The target is an LCCL domain-containing protein from Roseibacterium elongatum, possibly just one domain of it: MLAVAGLAAPALADWTASPQSMGLAGQVGQGFPYQCPPTGAVSQVIWGSGHYTSDSAICPAAVHAGRIDVAPGGVVSVVVTGPQTAYGGISRFGVTSNAYGAWDQSYGFR

The starting binder is a nanobody: QVQLQESGGGLVQAGGSLRLSCAVSGSFFSINSVGWYRQAPGKQREFVASITSGGSTYYRDSVKGRFTISRDNAKNTVYLQMNSLKPEDTAVYYCNAVTISIGDPGTRGNYWGQGTQVTVSS

Modelled complex:
Amino acid sequence: MLAVAGLAAPALADWTASPQSMGLAGQVGQGFPYQCPPTGAVSQVIWGSGHYTSDSAICPAAVHAGRIDVAPGGVVSVVVTGPQTAYGGISRFGVTSNAYGAWDQSYGFR
Amino acid sequence: QVQLQESGGGLVQAGGSLRLSCAVSGSFFSINSVGWYRQAPGKQREFVASITSGGSTYYRDSVKGRFTISRDNAKNTVYLQMNSLKPEDTAVYYCNAVTISIGDPGTRGNYWGQGTQVTVSS
């Protein structure tokens, strides 16, 4: 029986990206689209609600923000923002975010 | 706590290759991401490449197709294979790791190595 694990692995990997890992965290005010493939995973750690730390995984944050669902995925518009003194932790749409104090760079969705 | 050790830098002629290593040591953490940055004298530190816990890779545009980031999870080591090197690649290369504490995922660390010099002569 031929397994299709390779198709699932690229989707899982793409759900681990953050603006920081993409090298985009320092571009405050910049927006960029990000495609979250279908059938990803929300296990990556995120911090915040509505605004997230720059190292928070985009696709889990997008689910947490109510922009996409895990099964279909979707394209989101990410907007890089500056440092914040606090980030709230809350559970939404099956994703739990962590609270944090100050972080150098943030992002949100349009 | 976590420590990073870069190695593999040196002097190489233009067109040559080098492989940098970043060994990540310590206990009670998982790796969220590992990245390579570089800084030439008088310049700002700039992003070069990264690899996430899920294996996604990202590159600065000027190194795409020439540099490849990879990791060996058994050794907790990340590699940067640098091919077709140019004098403009001359810099100190720094490894950066973002970690998550095991048992307290709201706690994280952001660690930098001491850097390894890469010099590309023409």

The site combines helical target residues, including T16, S21 and M22, with loop residues, including Q44, W47, T53, D55, Y100 and W103. Every swap is in the binder, and numbering runs sequentially along each chain, without an antibody scheme. All structures and outcomes here are computed predictions, not measurements.

## Step 1: Y58L

Is the Y58L variant predicted to out-bind the running best, our starting design? No, it falls far short. In CDR2, Y58 packs against target A17 and M22 and hydrogen-bonds to target Y34. Leucine lacks both ring and hydroxyl, and no reliable pose emerges to show what goes wrong.

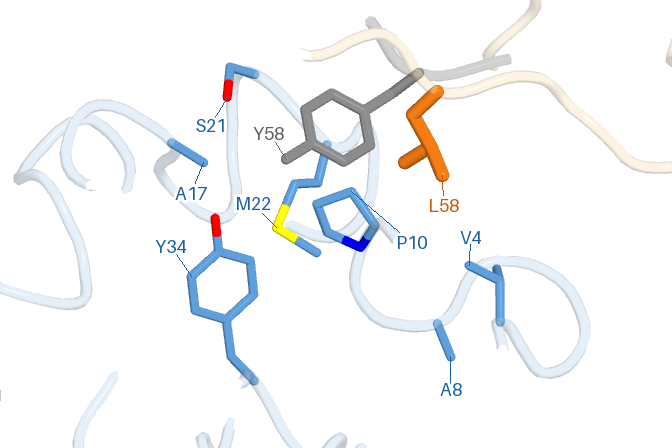
Y58L near target A17, M22 and Y34, with the old side chain gray, the new one orange and target residues blue. Dashes in these pictures mark polar contacts in a single prediction; the description keeps to bonds found in a majority of the models.

## Step 2: R108I

Is R108I likely to gain or lose affinity? The prediction is a loss. In CDR3, R108 lies against target W47, Y100 and W103, hydrogen-bonds to target T53 and forms a salt bridge with target D55. The variant's placement is uncertain, but isoleucine can supply neither polar link.

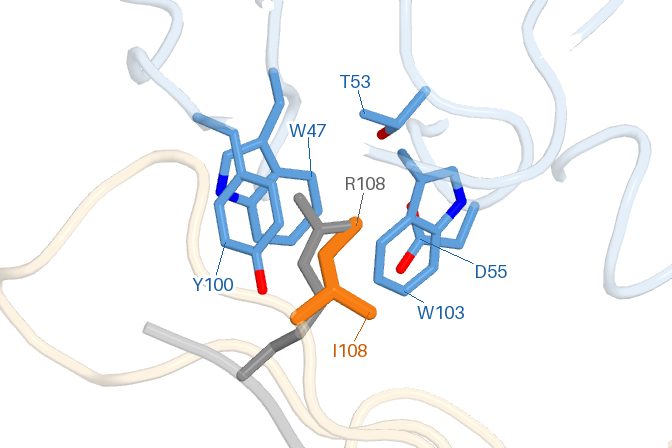
R108I overlaid on the earlier pose, by target W47, T53 and D55.

## Step 3: G54Y, G106R, R108Y

Weaker or stronger: the binder with G54Y, G106R and R108Y? Much weaker, as modelled, with no trustworthy pose. G54 only grazes the target, the G106 backbone hydrogen-bonds to target W47, and R108 pairs with target D55. Lost charge pairing or added bulk could be responsible.

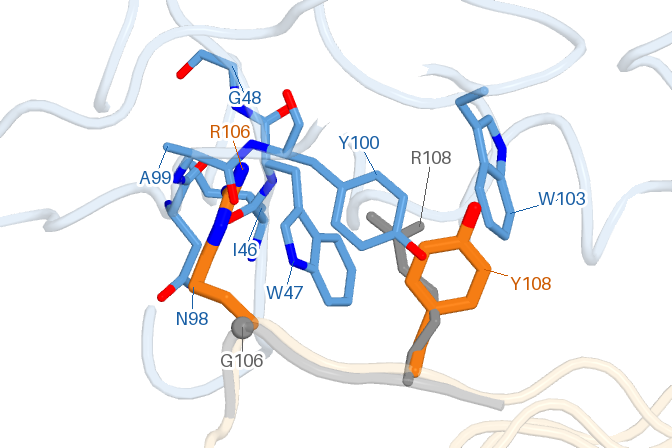
R108Y and G106R overlaid on the earlier pose, near target W47, Y100 and W103.

## Step 4: S53N

Can S53N beat the running best? No, it is predicted to fall short. Binder S53 hydrogen-bonds to target Q44. Asparagine is polar too, but its longer reach may not suit that geometry; the pose is too uncertain to tell.

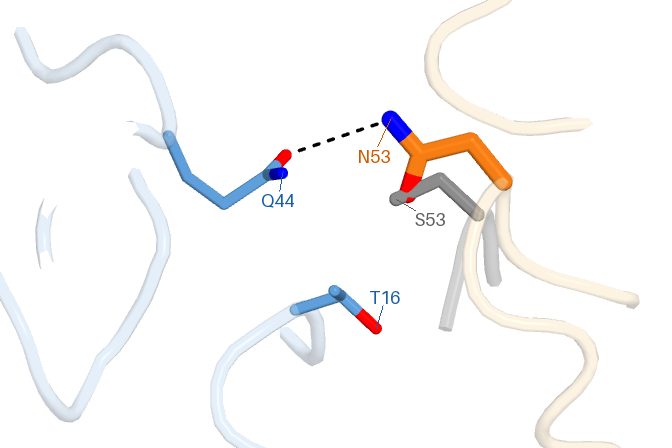
S53N beside target T16 and Q44.

## Step 5: N32K, S50L, S56N

Should we expect a gain or a loss from N32K, S50L and S56N? A large predicted loss. N32, in CDR1, brushes target Q44 and D55. S50 hydrogen-bonds to the backbone of target S21, and S56 to that of target A13 and D14. All three side chains grow, and without a dependable pose we cannot single one out.

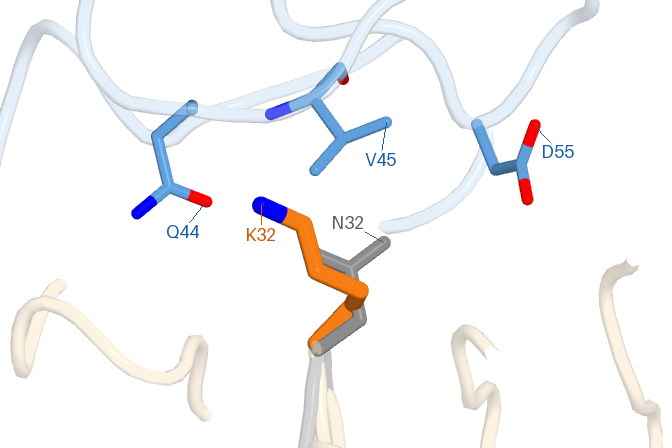
N32K overlaid on the earlier pose, near target Q44, V45 and D55.

## Step 6: G54W

Does G54W make the binder weaker or stronger? Stronger, by prediction, and it becomes the running best. Where glycine hardly reaches the target, tryptophan rests against target L12, A13, D14, T16 and A41. That broad contact apparently outweighs the hydrogen bonds lost by binder S53 and S56.

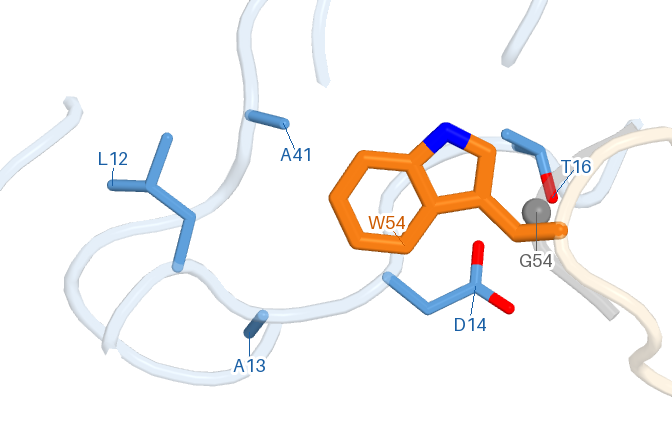
G54W against target L12, A13, D14, T16 and A41.

## Step 7: S33F

Can adding S33F out-bind the running best? No, the prediction is a tie, so S33 stays. Serine has no steady contact, while phenylalanine packs against target Q20, S21 and D55. However, binder T52 loses its hydrogen bond to target T16 and W54 loses some packing, perhaps cancelling the benefit.

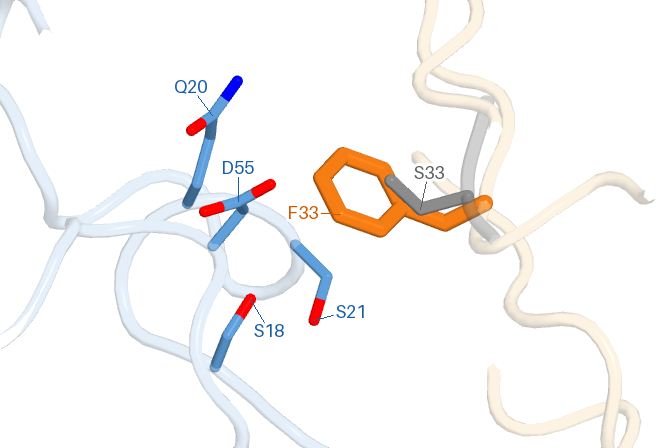
S33F near target Q20, S21 and D55.

## Step 8: W54G, T99V, R108K

Will W54G, T99V and R108K together gain or lose affinity? They are predicted to gain, and all three carry forward. The tryptophan's packing goes, and position 99 makes no steady contact either way. K108 keeps arginine's partners and adds a backbone hydrogen bond to target Y100. Binder S53 regains target Q44, and N32 bonds to the target D55 backbone. The credit belongs to the set.

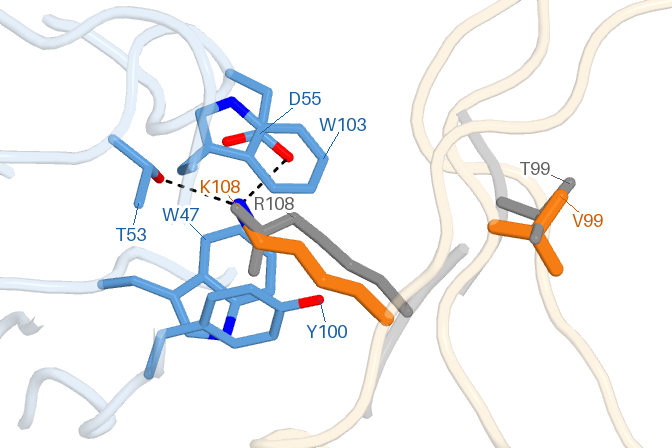
R108K and T99V, with target W47, T53, D55, Y100 and W103.

## Step 9: I100A, G106Y, K108L

Weaker or stronger with I100A, G106Y and K108L? Far weaker in the prediction, with no settled pose. Binder I100 packs on target V45 and W47, which alanine is probably too short to do. Tyrosine may crowd the spot beside target W47, and leucine cannot form a salt bridge. Any of these could contribute.

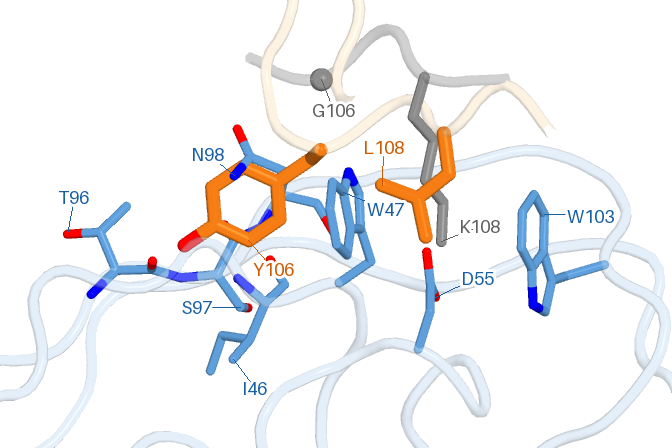
K108L and G106Y overlaid on the earlier pose, near target W47, D55 and W103.

## Step 10: N32P

Can N32P outdo the running best? No, its predicted binding is weaker. N32 hydrogen-bonds to target Q44 and the target D55 backbone, whereas proline, with no donor, only skims Q44. A new bond from binder N110 to target Q20 seems not to compensate.

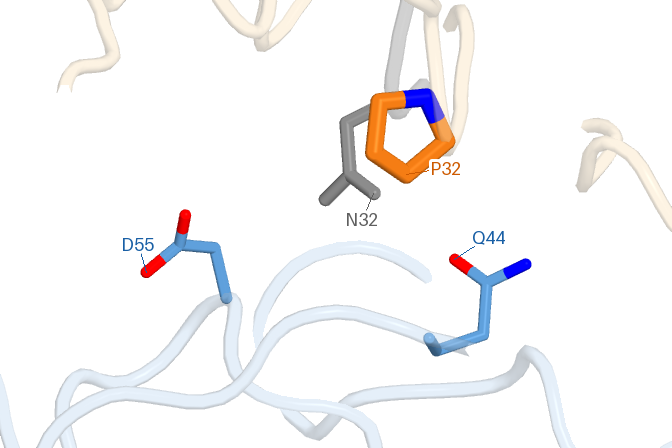
N32P beside target Q44 and D55.

## Step 11: Y58Q

Is Y58Q likely to gain or lose affinity? Neither; predicted affinity holds, and tyrosine stays. Y58 now packs against target A17, S21 and M22, and glutamine keeps only M22. The ring therefore seems dispensable in this design.

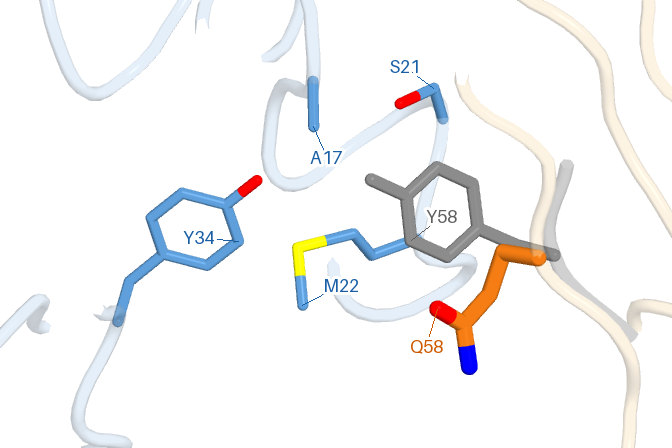
Y58Q near target A17, S21 and M22.

## Step 12: S53M, K108L, N110K

Do S53M, K108L and N110K weaken or strengthen binding? They weaken it greatly, as modelled. The pose shifts, and K110, replacing an asparagine against target W103, takes over K108's bonds to target T53 and D55. L108 moves to target V45 and W47, binder I100 loses W47, and M53 trades the bond to target Q44 for packing on target T16. Keeping the salt bridge is apparently not enough.

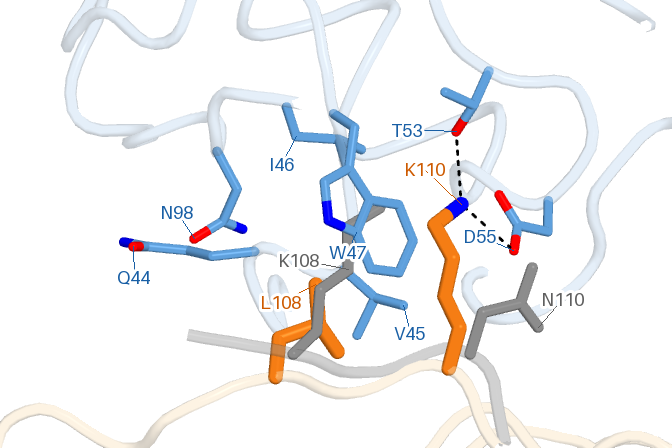
K108L and N110K, with the old binder overlaid on the new pose, near target W47, T53 and D55.

## Step 13: T52V

Can T52V surpass the running best? No, it is computed to fall short. T52, in CDR2, both packs against and hydrogen-bonds to target T16, while valine makes only glancing contact. The two are nearly the same shape, so the hydroxyl probably matters.

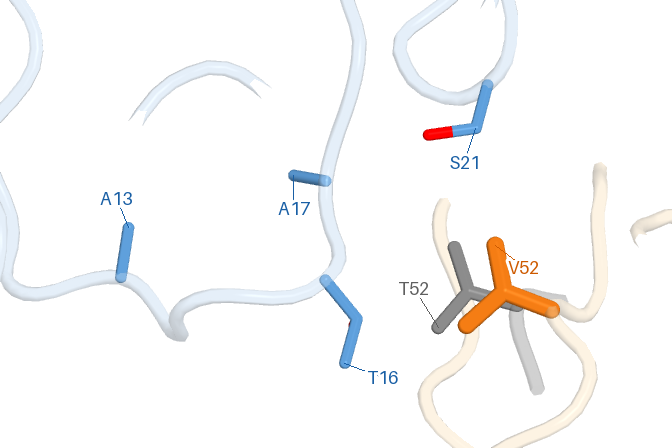
T52V beside target T16 and S21.

## Step 14: G54D

Gain or loss for G54D? A large predicted loss. Unlike glycine, aspartate packs against and hydrogen-bonds to target T16, but binder T52 loses its packing there. Since tryptophan helped earlier, size alone is an unlikely cause; a partly buried negative charge may be the cost.

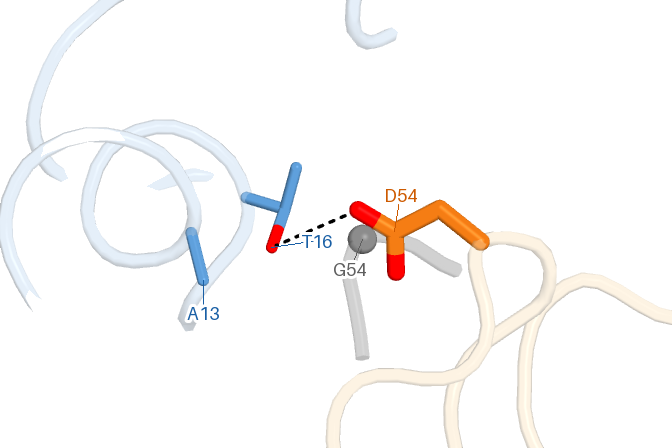
G54D beside target A13 and T16.

## Step 15: Y58G

Weaker or stronger: the binder with Y58G? Stronger in the prediction, making it the running best. Glycine gives up tyrosine's packing, and binder N32 and V98 lose contacts with target D55, while S56 settles against target A17. CDR2 may seat better, but the contacts do not explain why glycine helps and glutamine ties when leucine hurt the starting design.

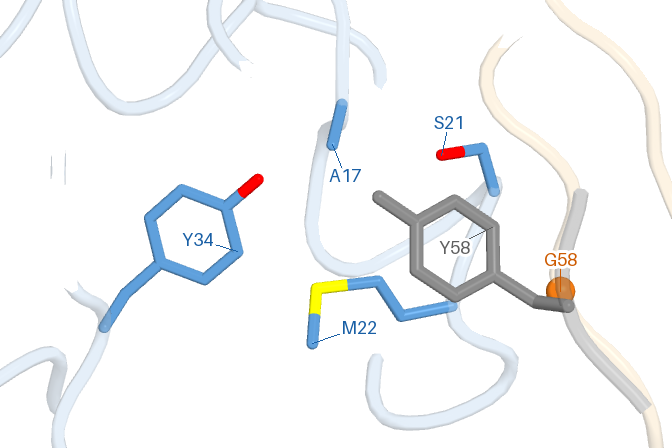
Y58G near target A17, S21 and M22.

## Step 16: K108R

Can K108R out-bind the running best? No, it is predicted to bind less well. Arginine keeps the aromatic packing and the salt bridge to target D55, but here loses the hydrogen bond to target T53. This lone swap suggests that lysine's compact tip fits better in the present design.

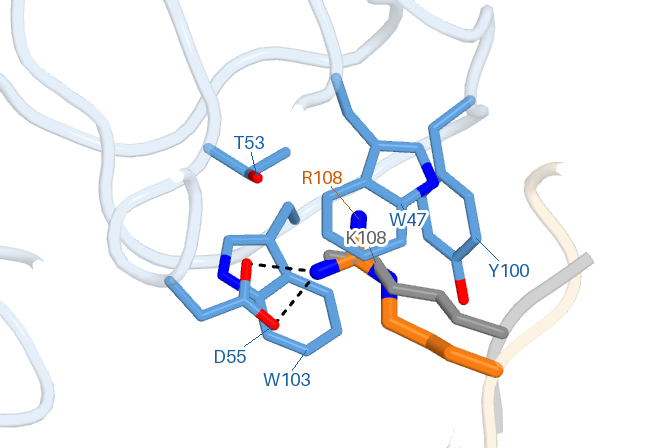
K108R among target W47, T53, D55, Y100 and W103.

## Step 17: N32I

Is N32I likely to raise or lower affinity? The prediction lowers it sharply, and offers no credible pose. Like proline, isoleucine cannot replace N32's hydrogen bond to target Q44, so this position probably needs a polar group.

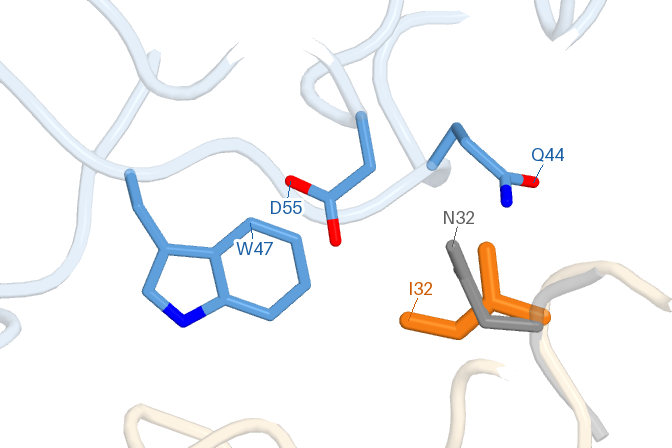
N32I overlaid on the earlier pose, near target Q44, W47 and D55.

## Step 18: T52Y

Is the T52Y binder weaker or stronger? Much weaker, by prediction, and it cannot be placed reliably. Tyrosine has a hydroxyl, but probably holds it too far out to reproduce threonine's close bond to target T16.

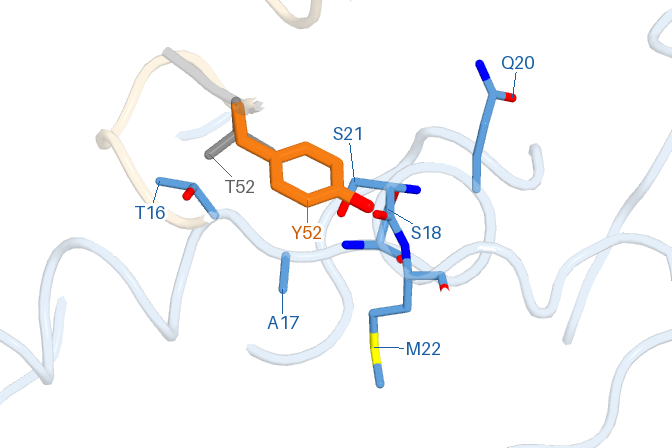
T52Y overlaid on the earlier pose, near target T16, A17 and S21.

## Step 19: N96S, P105W, K108Y

Can N96S, P105W and K108Y beat the running best? No, they fall far short in the prediction, leaving the pose unresolved. Binder N96 lightly touches target Q20, and P105 target V45, W47 and N98. Losing K108's charge is a plausible cause, though the other swaps may share it.

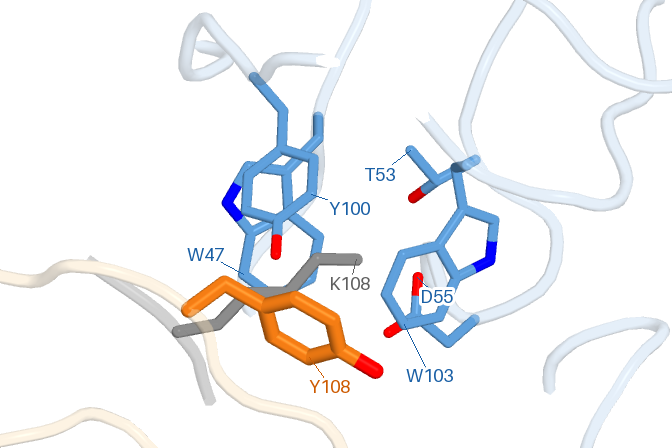
K108Y overlaid on the earlier pose, among target W47, D55, Y100 and W103.

## What the target asks for

The best design overall comes from step 15 and differs from the start by Y58G, T99V and R108K: QVQLQESGGGLVQAGGSLRLSCAVSGSFFSINSVGWYRQAPGKQREFVASITSGGSTGYRDSVKGRFTISRDNAKNTVYLQMNSLKPEDTAVYYCNAVVISIGDPGTKGNYWGQGTQVTVSS

Its predicted binding is far better than the start's, and its modelled interface is confident.

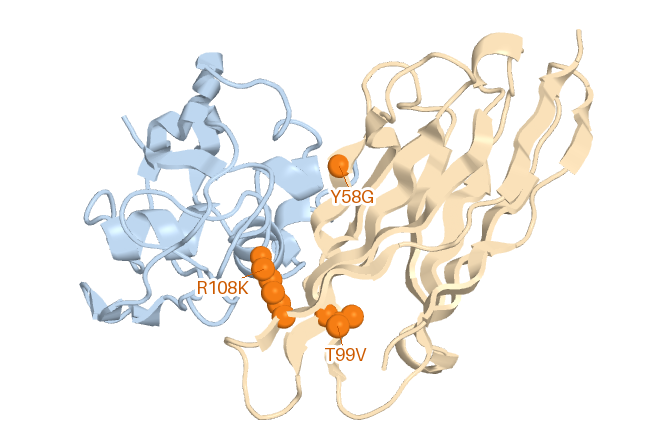
The final complex, with the target pale blue, the binder pale orange and side chains that differ from the start as orange spheres.

The predictions favor a positive charge at binder position 108, preferably lysine, reaching past target W47, Y100 and W103 to T53 and D55. Every variant without that charge fares worse, although most carry other swaps too. They also favor small polar side chains on the binder: T52 for target T16, and N32 and S53 for target Q44.

Around these, binder I100 packs on target V45 and W47, the G106 backbone bonds to target W47, and framework F47 covers target S21, M22 and G23. None of these three is tested alone, so keeping them is simply prudent. Glycine is favored at binder position 58, and position 54 accepts glycine or tryptophan. The predictions argue against aspartate at 54, leucine at 58, nonpolar residues at 32, and either added bulk or a missing hydroxyl at 52.